Target, a corrinoid adenosyltransferase from Candidatus Shapirobacteria: MSIVTKTGDKGETGVMGKRLSKDDVLLETIGELDELMAVMGIVKLKIKINELIIKNINNDLYKISGLLAGWKVEIDLVSKIKKMEDEIYKKEKKMKLVNRFLKPGDDLDVWLNWARTVCRRAERRMVSLNKVEKIDKNILIFINRLSDYLFILSRRQK

Starting minibinder, 75 residues: DSEERRERLLQRFLERLKSAGVSDDVADRLIDGLKSRDFSRLMAIVEENSSSSSSSSDDLMYKILPFIKKEFRPR

The two are predicted to dock like this:
């Protein structure tokens, strides 16, 4: 059960109030994506392996933010999701082969965990937005999969 | 009025482009992308012109494109 719908009931009825509430949720979602892109930029600076993948994901987030803001944007989200899933699968397979499950955190794990928390918060905002204005569900799948990707990256071998 | 604000914003944008040394051709293409709301075109123009290490290339990527995304947002 989502607590988000309760705040939407209180003063956002009526034509002007309703539109301001939708715009507020939209702007909050875009703001969360801006923060996520910033944290992903830090991850990119810290991580040598997968740097190009992180850069490409950040470019995709930029495009998703544009789509939500009403820009005309060309992006194949199904293909982008598939690429992330392939990377997750590769990493999980390597982890199983090495049979190491837990490692103490270090500086990169801290940034990856922060990026994951920001990503999950952005997902919650997108879910809230989707309740008042339907969005492409592949955007929701993308952000959910990114959280999985950041999680698997944080489970470094050492 | 919102049309007047957009015109003032466009003039400020043009000034920033000229002070950054952006060519008239690149500026015209960016303006066309703004008017058509075509973010993919805007990103492509920036990418084509960001492969050099000139100061205009850095300004396009790190200052001008983010300014466009934020200030010219259709919604």
């Amino acid at each position: 059960m989502s607590i988000v719908t309760k705040t939407g009931d209180k003063g956002e009825t009526g034509v002007m109030g309703k539109r301001l509430s939708k715009d507020d949720v939209l702007l909050e979602t875009i703001g969360e994506l801006d923060e996520l892109m910033a944290v992903m930029g830090i991850v990119k600076l810290k991580i040598k392996i997968n740097e190009l993948i992180i850069k490409n994901i950040n470019n995709d987030l930029y495009k998703i933010s544009g789509l939500l803001a009403g820009w005309k944007v060309e992006i194949d989200l199904v293909s982008k999701i598939k690429k992330m899933e392939d990377e997750i699968y590769k990493k999980e397979k390597k982890m199983k082969l090495v049979n190491r499950f837990l490692k103490p955190g270090d500086d990169l794990d801290v940034w990856l965990n922060w990026a994951r928390t920001v990503c999950r918060r952005a997902e919650r905002r997108m879910v809230s937005l989707n309740k008042v204005e339907k969005i492409d569900k592949n955007i929701l799948i993308f952000i959910n999969r990114l959280s999985d990707y950041l999680f698997i990256l944080s489970r470094r071998q050492k | 009025d919102s049309e007047e604000r957009r015109e003032r914003l466009l003039q400020r944008f043009l000034e920033r482009l000229k002070s950054a040394g952006v060519s008239d051709d690149v500026a015209d293409r960016l303006i066309d992308g703004l008017k058509s709301r075509d973010f993919s075109r805007l990103m492509a123009i920036v990418e084509e012109n960001s492969s050099s290490s000139s100061s205009s290339s850095d300004d396009l990527m790190y200052k001008i494109l983010p300014f466009i995304k934020k200030e010219f947002r259709p919604r």

The site on the target combines a helical surface, including Leu26, Ile30, Tyr62 and Ala69, with a loop running from Gly70 to Glu74. Every structure and outcome here is computed, with the interface assessed in a model rather than measured. Each candidate is made from, and compared with, the best design so far, called the parent. All replacements are in the binder.

Is the binder predicted to bind better with Phe39 to Met, Lys69 to Met, Arg73 to Ile and Pro74 to Arg? On the target, Phe39 touches Tyr62, Trp71 and Val73, Lys69 pairs with Asp34, Arg73 meets Ala69, and Pro74 lies against Gly70 and Trp71.

Prediction: No, about the same. Ile73 reaches the target's Leu26, Leu27 and Ile30, and Met39 trades Tyr62 for Lys63, but the salt bridge and position 74's contacts disappear. Gains and losses may cancel.

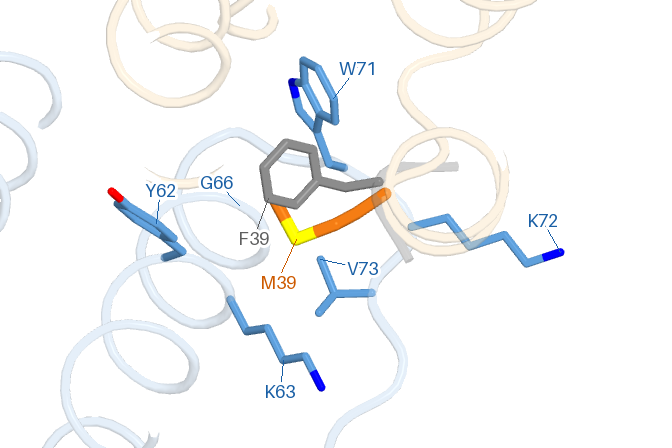
Phe39 to Met near target Tyr62, Trp71 and Val73, with the old side chain gray, the new one orange and target residues blue. In every panel, a dashed line is a polar contact in that particular model; the text goes by what most predictions agree on, which may be fewer bonds.

Are Arg37 to Glu, Phe39 to Pro and Ser40 to Asn expected to increase affinity? Arg37 and Phe39 form backbone hydrogen bonds with target Lys72, and Ser40 bonds to the backbone of target Glu74.

Prediction: No; a large decrease is expected, with no reliable placement of the binder. Proline lacks a backbone NH and could break this pairing, though the charge reversal may also matter.

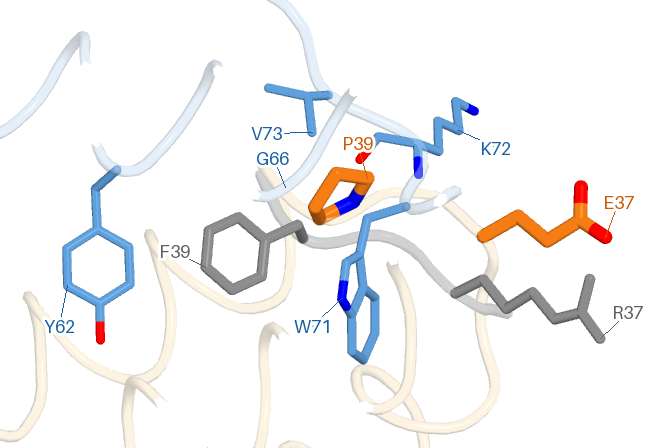
Phe39 to Pro and Arg37 to Glu, overlaid on the parent's pose, near target Trp71 and Lys72.

What is the expected outcome of Arg6 to Val, Phe39 to Met, Leu65 to Met and Pro74 to Val? Arg6 has no steady target contact, Leu65 grazes target Tyr62, and Phe39 and Pro74 both touch target Trp71.

Prediction: Probably diminished binding. The docking becomes uncertain, and no single replacement can be blamed.

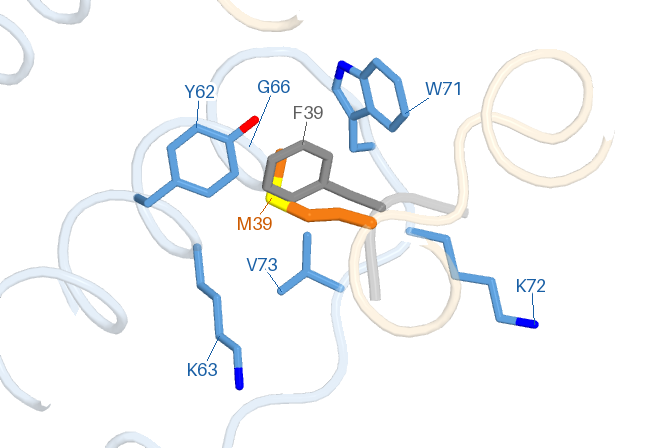
Phe39 to Met near target Tyr62, Lys63 and Trp71.

Should we worry about Asp58 to Met? Asp58, in the binder's fourth helix, makes no lasting contact with the target.

Prediction: Yes, binding is predicted to worsen, and the model cannot settle on a pose. The parent's contacts do not explain this.

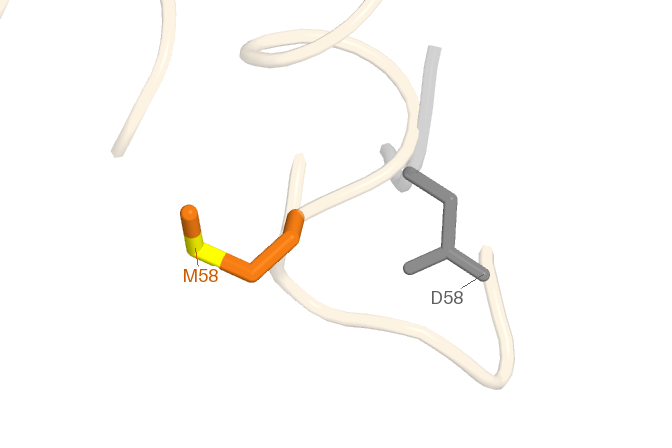
Asp58 to Met, overlaid on the parent's pose, with no target residue close enough to draw.

What happens with Phe39 to Leu, Leu42 to Phe, Ile68 to Met and Arg75 to Trp? The first three touch target Trp71, while Arg75 forms a salt bridge with target Glu133.

Prediction: Modelled binding gets weaker, and its geometry is unclear. Tryptophan cannot keep the salt bridge, and the other replacements may spoil the fit around target Trp71.

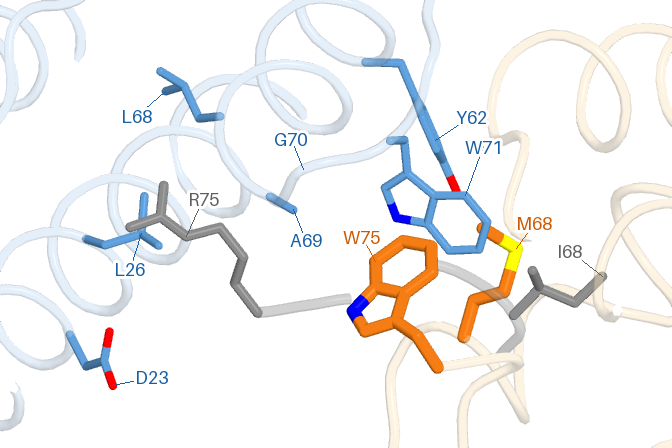
Arg75 to Trp and Ile68 to Met, overlaid on the parent's pose, near target Leu26, Tyr62 and Trp71.

Is the binder predicted to bind better with Leu34 to Met, Lys35 to Arg and Phe39 to Met? Leu34 and Phe39 rest against target Trp71; Lys35 has no steady partner there.

Prediction: Yes, better, and this candidate becomes the parent. The pose shifts: Met34 keeps target Trp71, while Met39 touches target Tyr62, Lys63 and Val73 and retains the backbone bond. Arg37 gains a hydrogen bond to the backbone of target Ala69. Flexible methionines may ease the fit, but Met39 has also appeared without benefit, so the credit stays with the group.

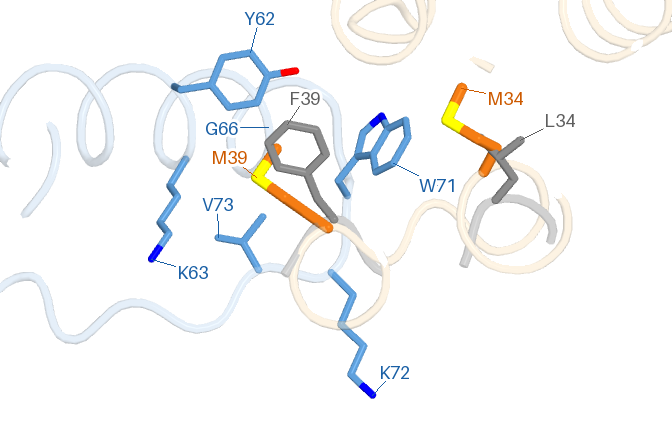
Phe39 to Met and Leu34 to Met near target Tyr62, Lys63 and Trp71.

Is Glu71 to Phe expected to increase affinity? Glu71, in the binder's terminal loop, touches target Trp71 and hydrogen-bonds to it through its own backbone.

Prediction: No; a large decrease is expected, with no dependable pose. A bulky ring in place of the acid may disturb the loop that presents this bond.

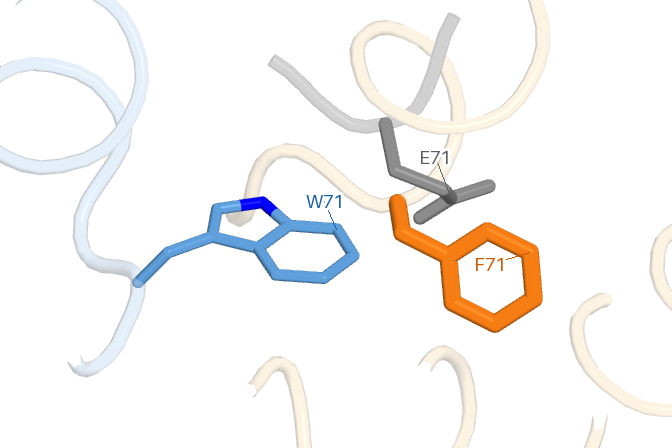
Glu71 to Phe beside target Trp71.

What is the expected outcome of Phe72 to Tyr? Phe72 nestles among the target's Ile30, Tyr62, Ser65, Gly66, Ala69 and Trp71.

Prediction: Probably much diminished binding, with the binder's position unresolved. The added hydroxyl likely finds too little room, or no partner, in this largely nonpolar hollow.

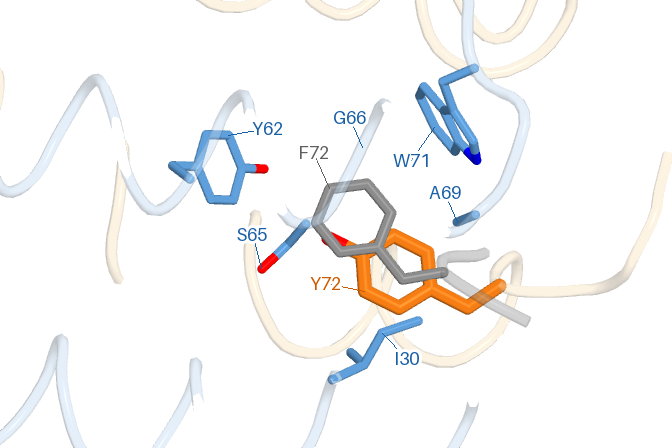
Phe72 to Tyr among target Ile30, Tyr62, Ala69 and Trp71.

Should we worry about Asp38 to Gly, Met39 to Tyr, Leu42 to Phe and Glu71 to Tyr? Asp38 forms a salt bridge with target Lys72, Met39 lies against target Tyr62, and Leu42 and Glu71 touch target Trp71.

Prediction: Yes, binding is predicted to worsen sharply, and no trustworthy complex emerges. Glycine removes the charge pair, and the added rings may crowd the interface.

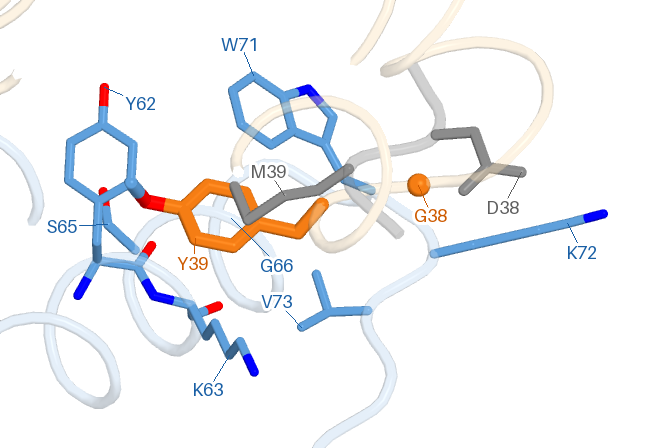
Met39 to Tyr and Asp38 to Gly near target Tyr62, Trp71 and Lys72.

What happens with Met34 to Ser, Arg37 to Glu, Ile68 to Phe and Glu71 to Met? All of these residues touch target Trp71.

Prediction: Computed binding gets far weaker, and the pose is in doubt. Changing size and charge together probably dismantles the cradle around the tryptophan.

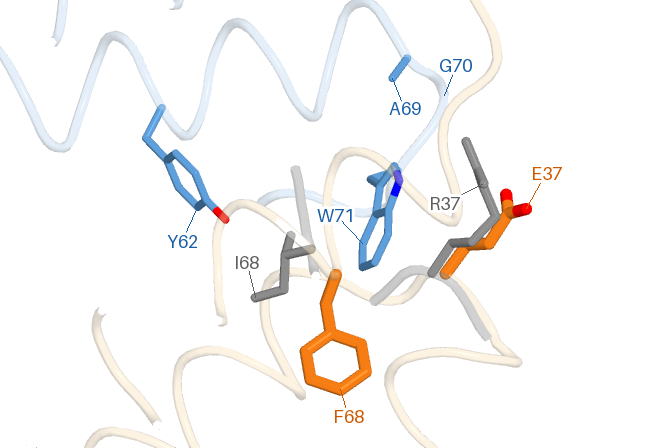
Arg37 to Glu and Ile68 to Phe, overlaid on the parent's pose, near target Tyr62 and Trp71.

Is the binder predicted to bind better with Arg37 to Ile, Asp38 to Tyr and Pro74 to Thr? Arg37 and Asp38 hold the target's loop at Trp71 and Lys72, and Pro74 now touches target Asp23, Leu26 and Leu27.

Prediction: No, far worse, without a credible docking. Losing the arginine's hydrogen bonding and the aspartate's salt bridge is a plausible cause.

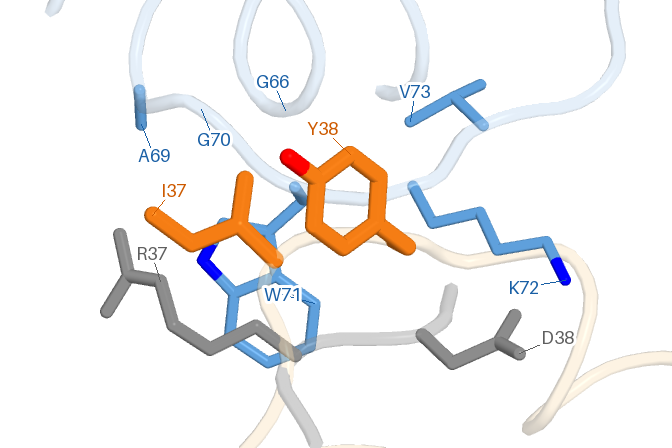
Asp38 to Tyr and Arg37 to Ile, overlaid on the parent's pose, near target Ala69, Trp71 and Lys72.

Are Ser57 to Ala, Leu65 to Met and Phe72 to Ala expected to increase affinity? Ser57 has no steady target contact, Leu65 touches target Tyr62, and Phe72 fills the hollow beside target Ala69.

Prediction: No; little change is expected. Ala72 keeps only target Ala69, but the pose shifts, bringing Met43 against target Asn59 and Lys63 and pairing Glu47 with target Lys55. These gains may offset the lost ring, which appears dispensable in this setting.

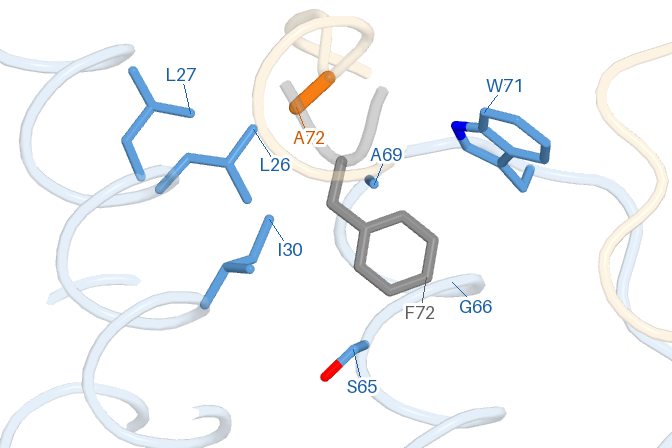
Phe72 to Ala near target Ile30, Ala69 and Trp71.

What is the expected outcome of Leu65 to Ile, Lys69 to Arg and Phe72 to Glu? Leu65 and Lys69 touch target Tyr62, Lys69 also pairs with target Asp34, and Phe72 occupies the hollow.

Prediction: Probably diminished binding, with an ill-defined pose. Burying a charge at position 72 is a likely cost, although it is not tested alone.

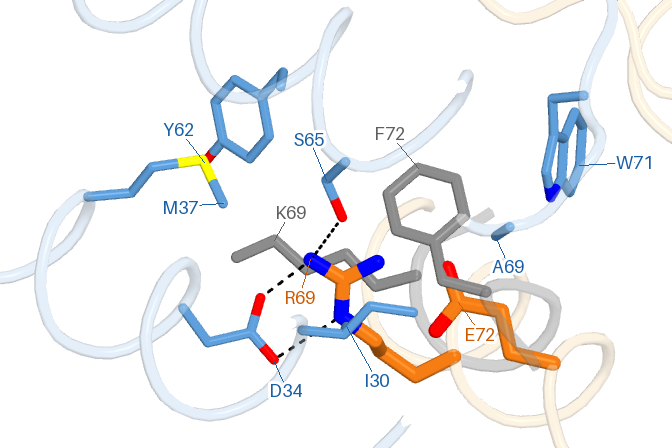
Phe72 to Glu and Lys69 to Arg near target Ile30, Asp34 and Tyr62.

Should we worry about Leu65 to Met alone? Leu65 sits in the fourth helix, against target Tyr62.

Prediction: No, it is expected to enhance binding, and this candidate becomes the parent. Met65 keeps that contact, and Met43 gains target Lys63. The unbranched side chain may fit the ring better, a benefit perhaps masked by accompanying replacements in earlier candidates.

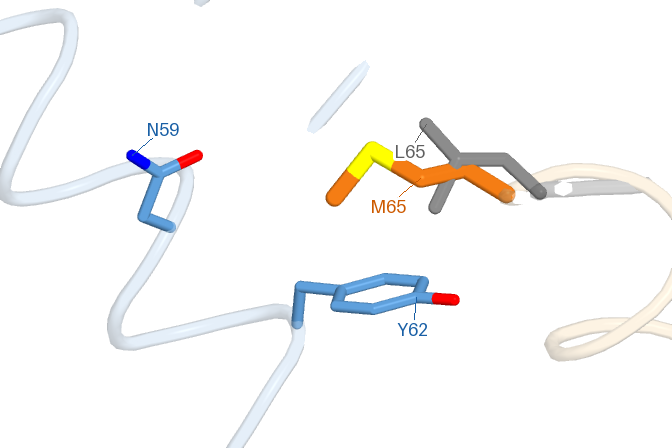
Leu65 to Met near target Asn59 and Tyr62.

What happens with Ser40 to Asn, Ser53 to Thr, Glu71 to Asp and Phe72 to Ile? Ser40 bonds to target Glu74, Ser53 has no steady target contact, Glu71 bonds to target Trp71, and Phe72 lies in the hollow.

Prediction: Modelled binding improves, making this the parent. Asn40 and Asp71 preserve the hydrogen bonds. In a shifted pose, Ile72 meets target Leu26, Leu27 and Ala69, Met39 gains target Trp71, and Met43 gains target Asn59 and Tyr62. Isoleucine plausibly suits the leucine patch, though its contribution is not isolated.

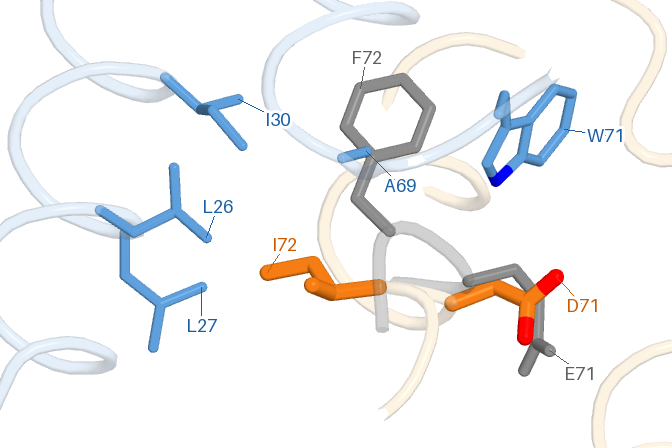
Phe72 to Ile and Glu71 to Asp, with the old binder overlaid on the new pose, near target Leu26, Leu27 and Trp71.

Is the binder predicted to bind better with Met43 to Tyr, Met61 to Ile and Arg75 to Lys? Both methionines touch target Tyr62, while Arg75 pairs with target Asp23 and Glu133 and bonds to the backbone of target Leu68.

Prediction: No, far worse. Tyr43 adds a hydrogen bond to target Asn59 and Ile61 keeps target Tyr62, but Lys75 holds no steady contact. Arginine's broad, branched tip probably sustains a network that lysine cannot.

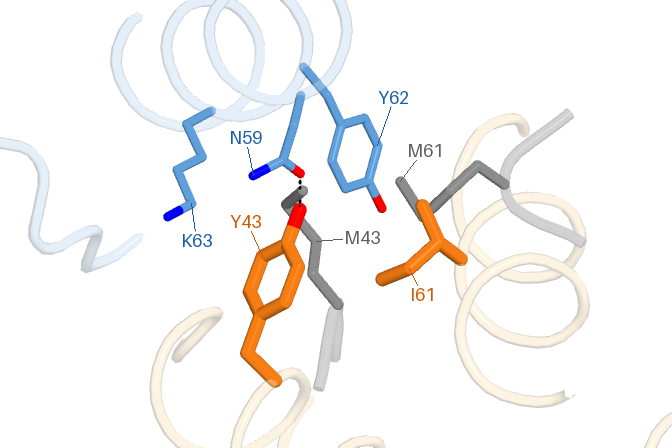
Met43 to Tyr and Met61 to Ile near target Asn59, Tyr62 and Lys63.

The best design is this last parent, carrying Met34, Arg35, Met39, Asn40, Thr53, Met65, Asp71 and Ile72. It is predicted to bind far better than the start, with a confidently modelled interface.

Final sequence: DSEERRERLLQRFLERLKSAGVSDDVADRLIDGMRSRDMNRLMAIVEENSSSTSSSSDDLMYKIMPFIKKDIRPR

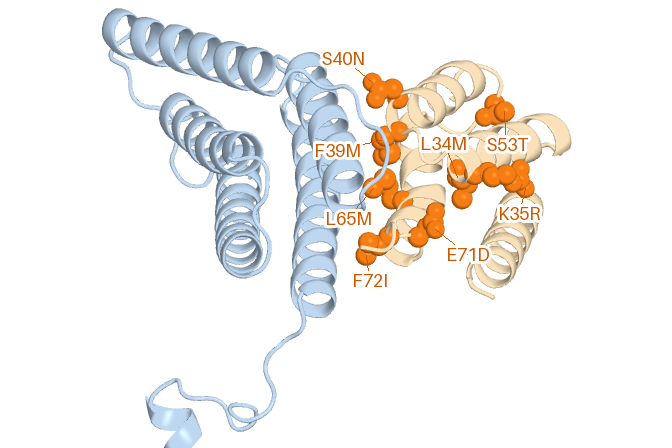
The final complex, with the target pale blue, the binder pale orange and side chains that differ from the start as orange spheres.

The predictions favor a binder that surrounds the target's Trp71 and Tyr62 with flexible or aliphatic side chains: Met39, Leu42, Met43, Met61, Met65 and Ile68. They favor holding the target's Lys72 to Glu74 stretch through backbone bonds from Arg37 and Met39, a salt bridge from Asp38 and a small polar side chain at 40.

In the binder's terminal loop, they favor an acid at 71, a nonpolar residue at 72 facing the target's leucine patch, and arginine at 75 for target Asp23 and Glu133. Asp58 is worth keeping too, and in the final model it pairs with target Lys44, as Glu47 does with target Lys55. The clearest things to avoid are phenylalanine at 71, tyrosine at 72 and methionine at 58. Candidates that replace Arg37, Asp38 or Arg75, or add rings around target Trp71, also fare poorly, though that evidence comes mostly from combined replacements.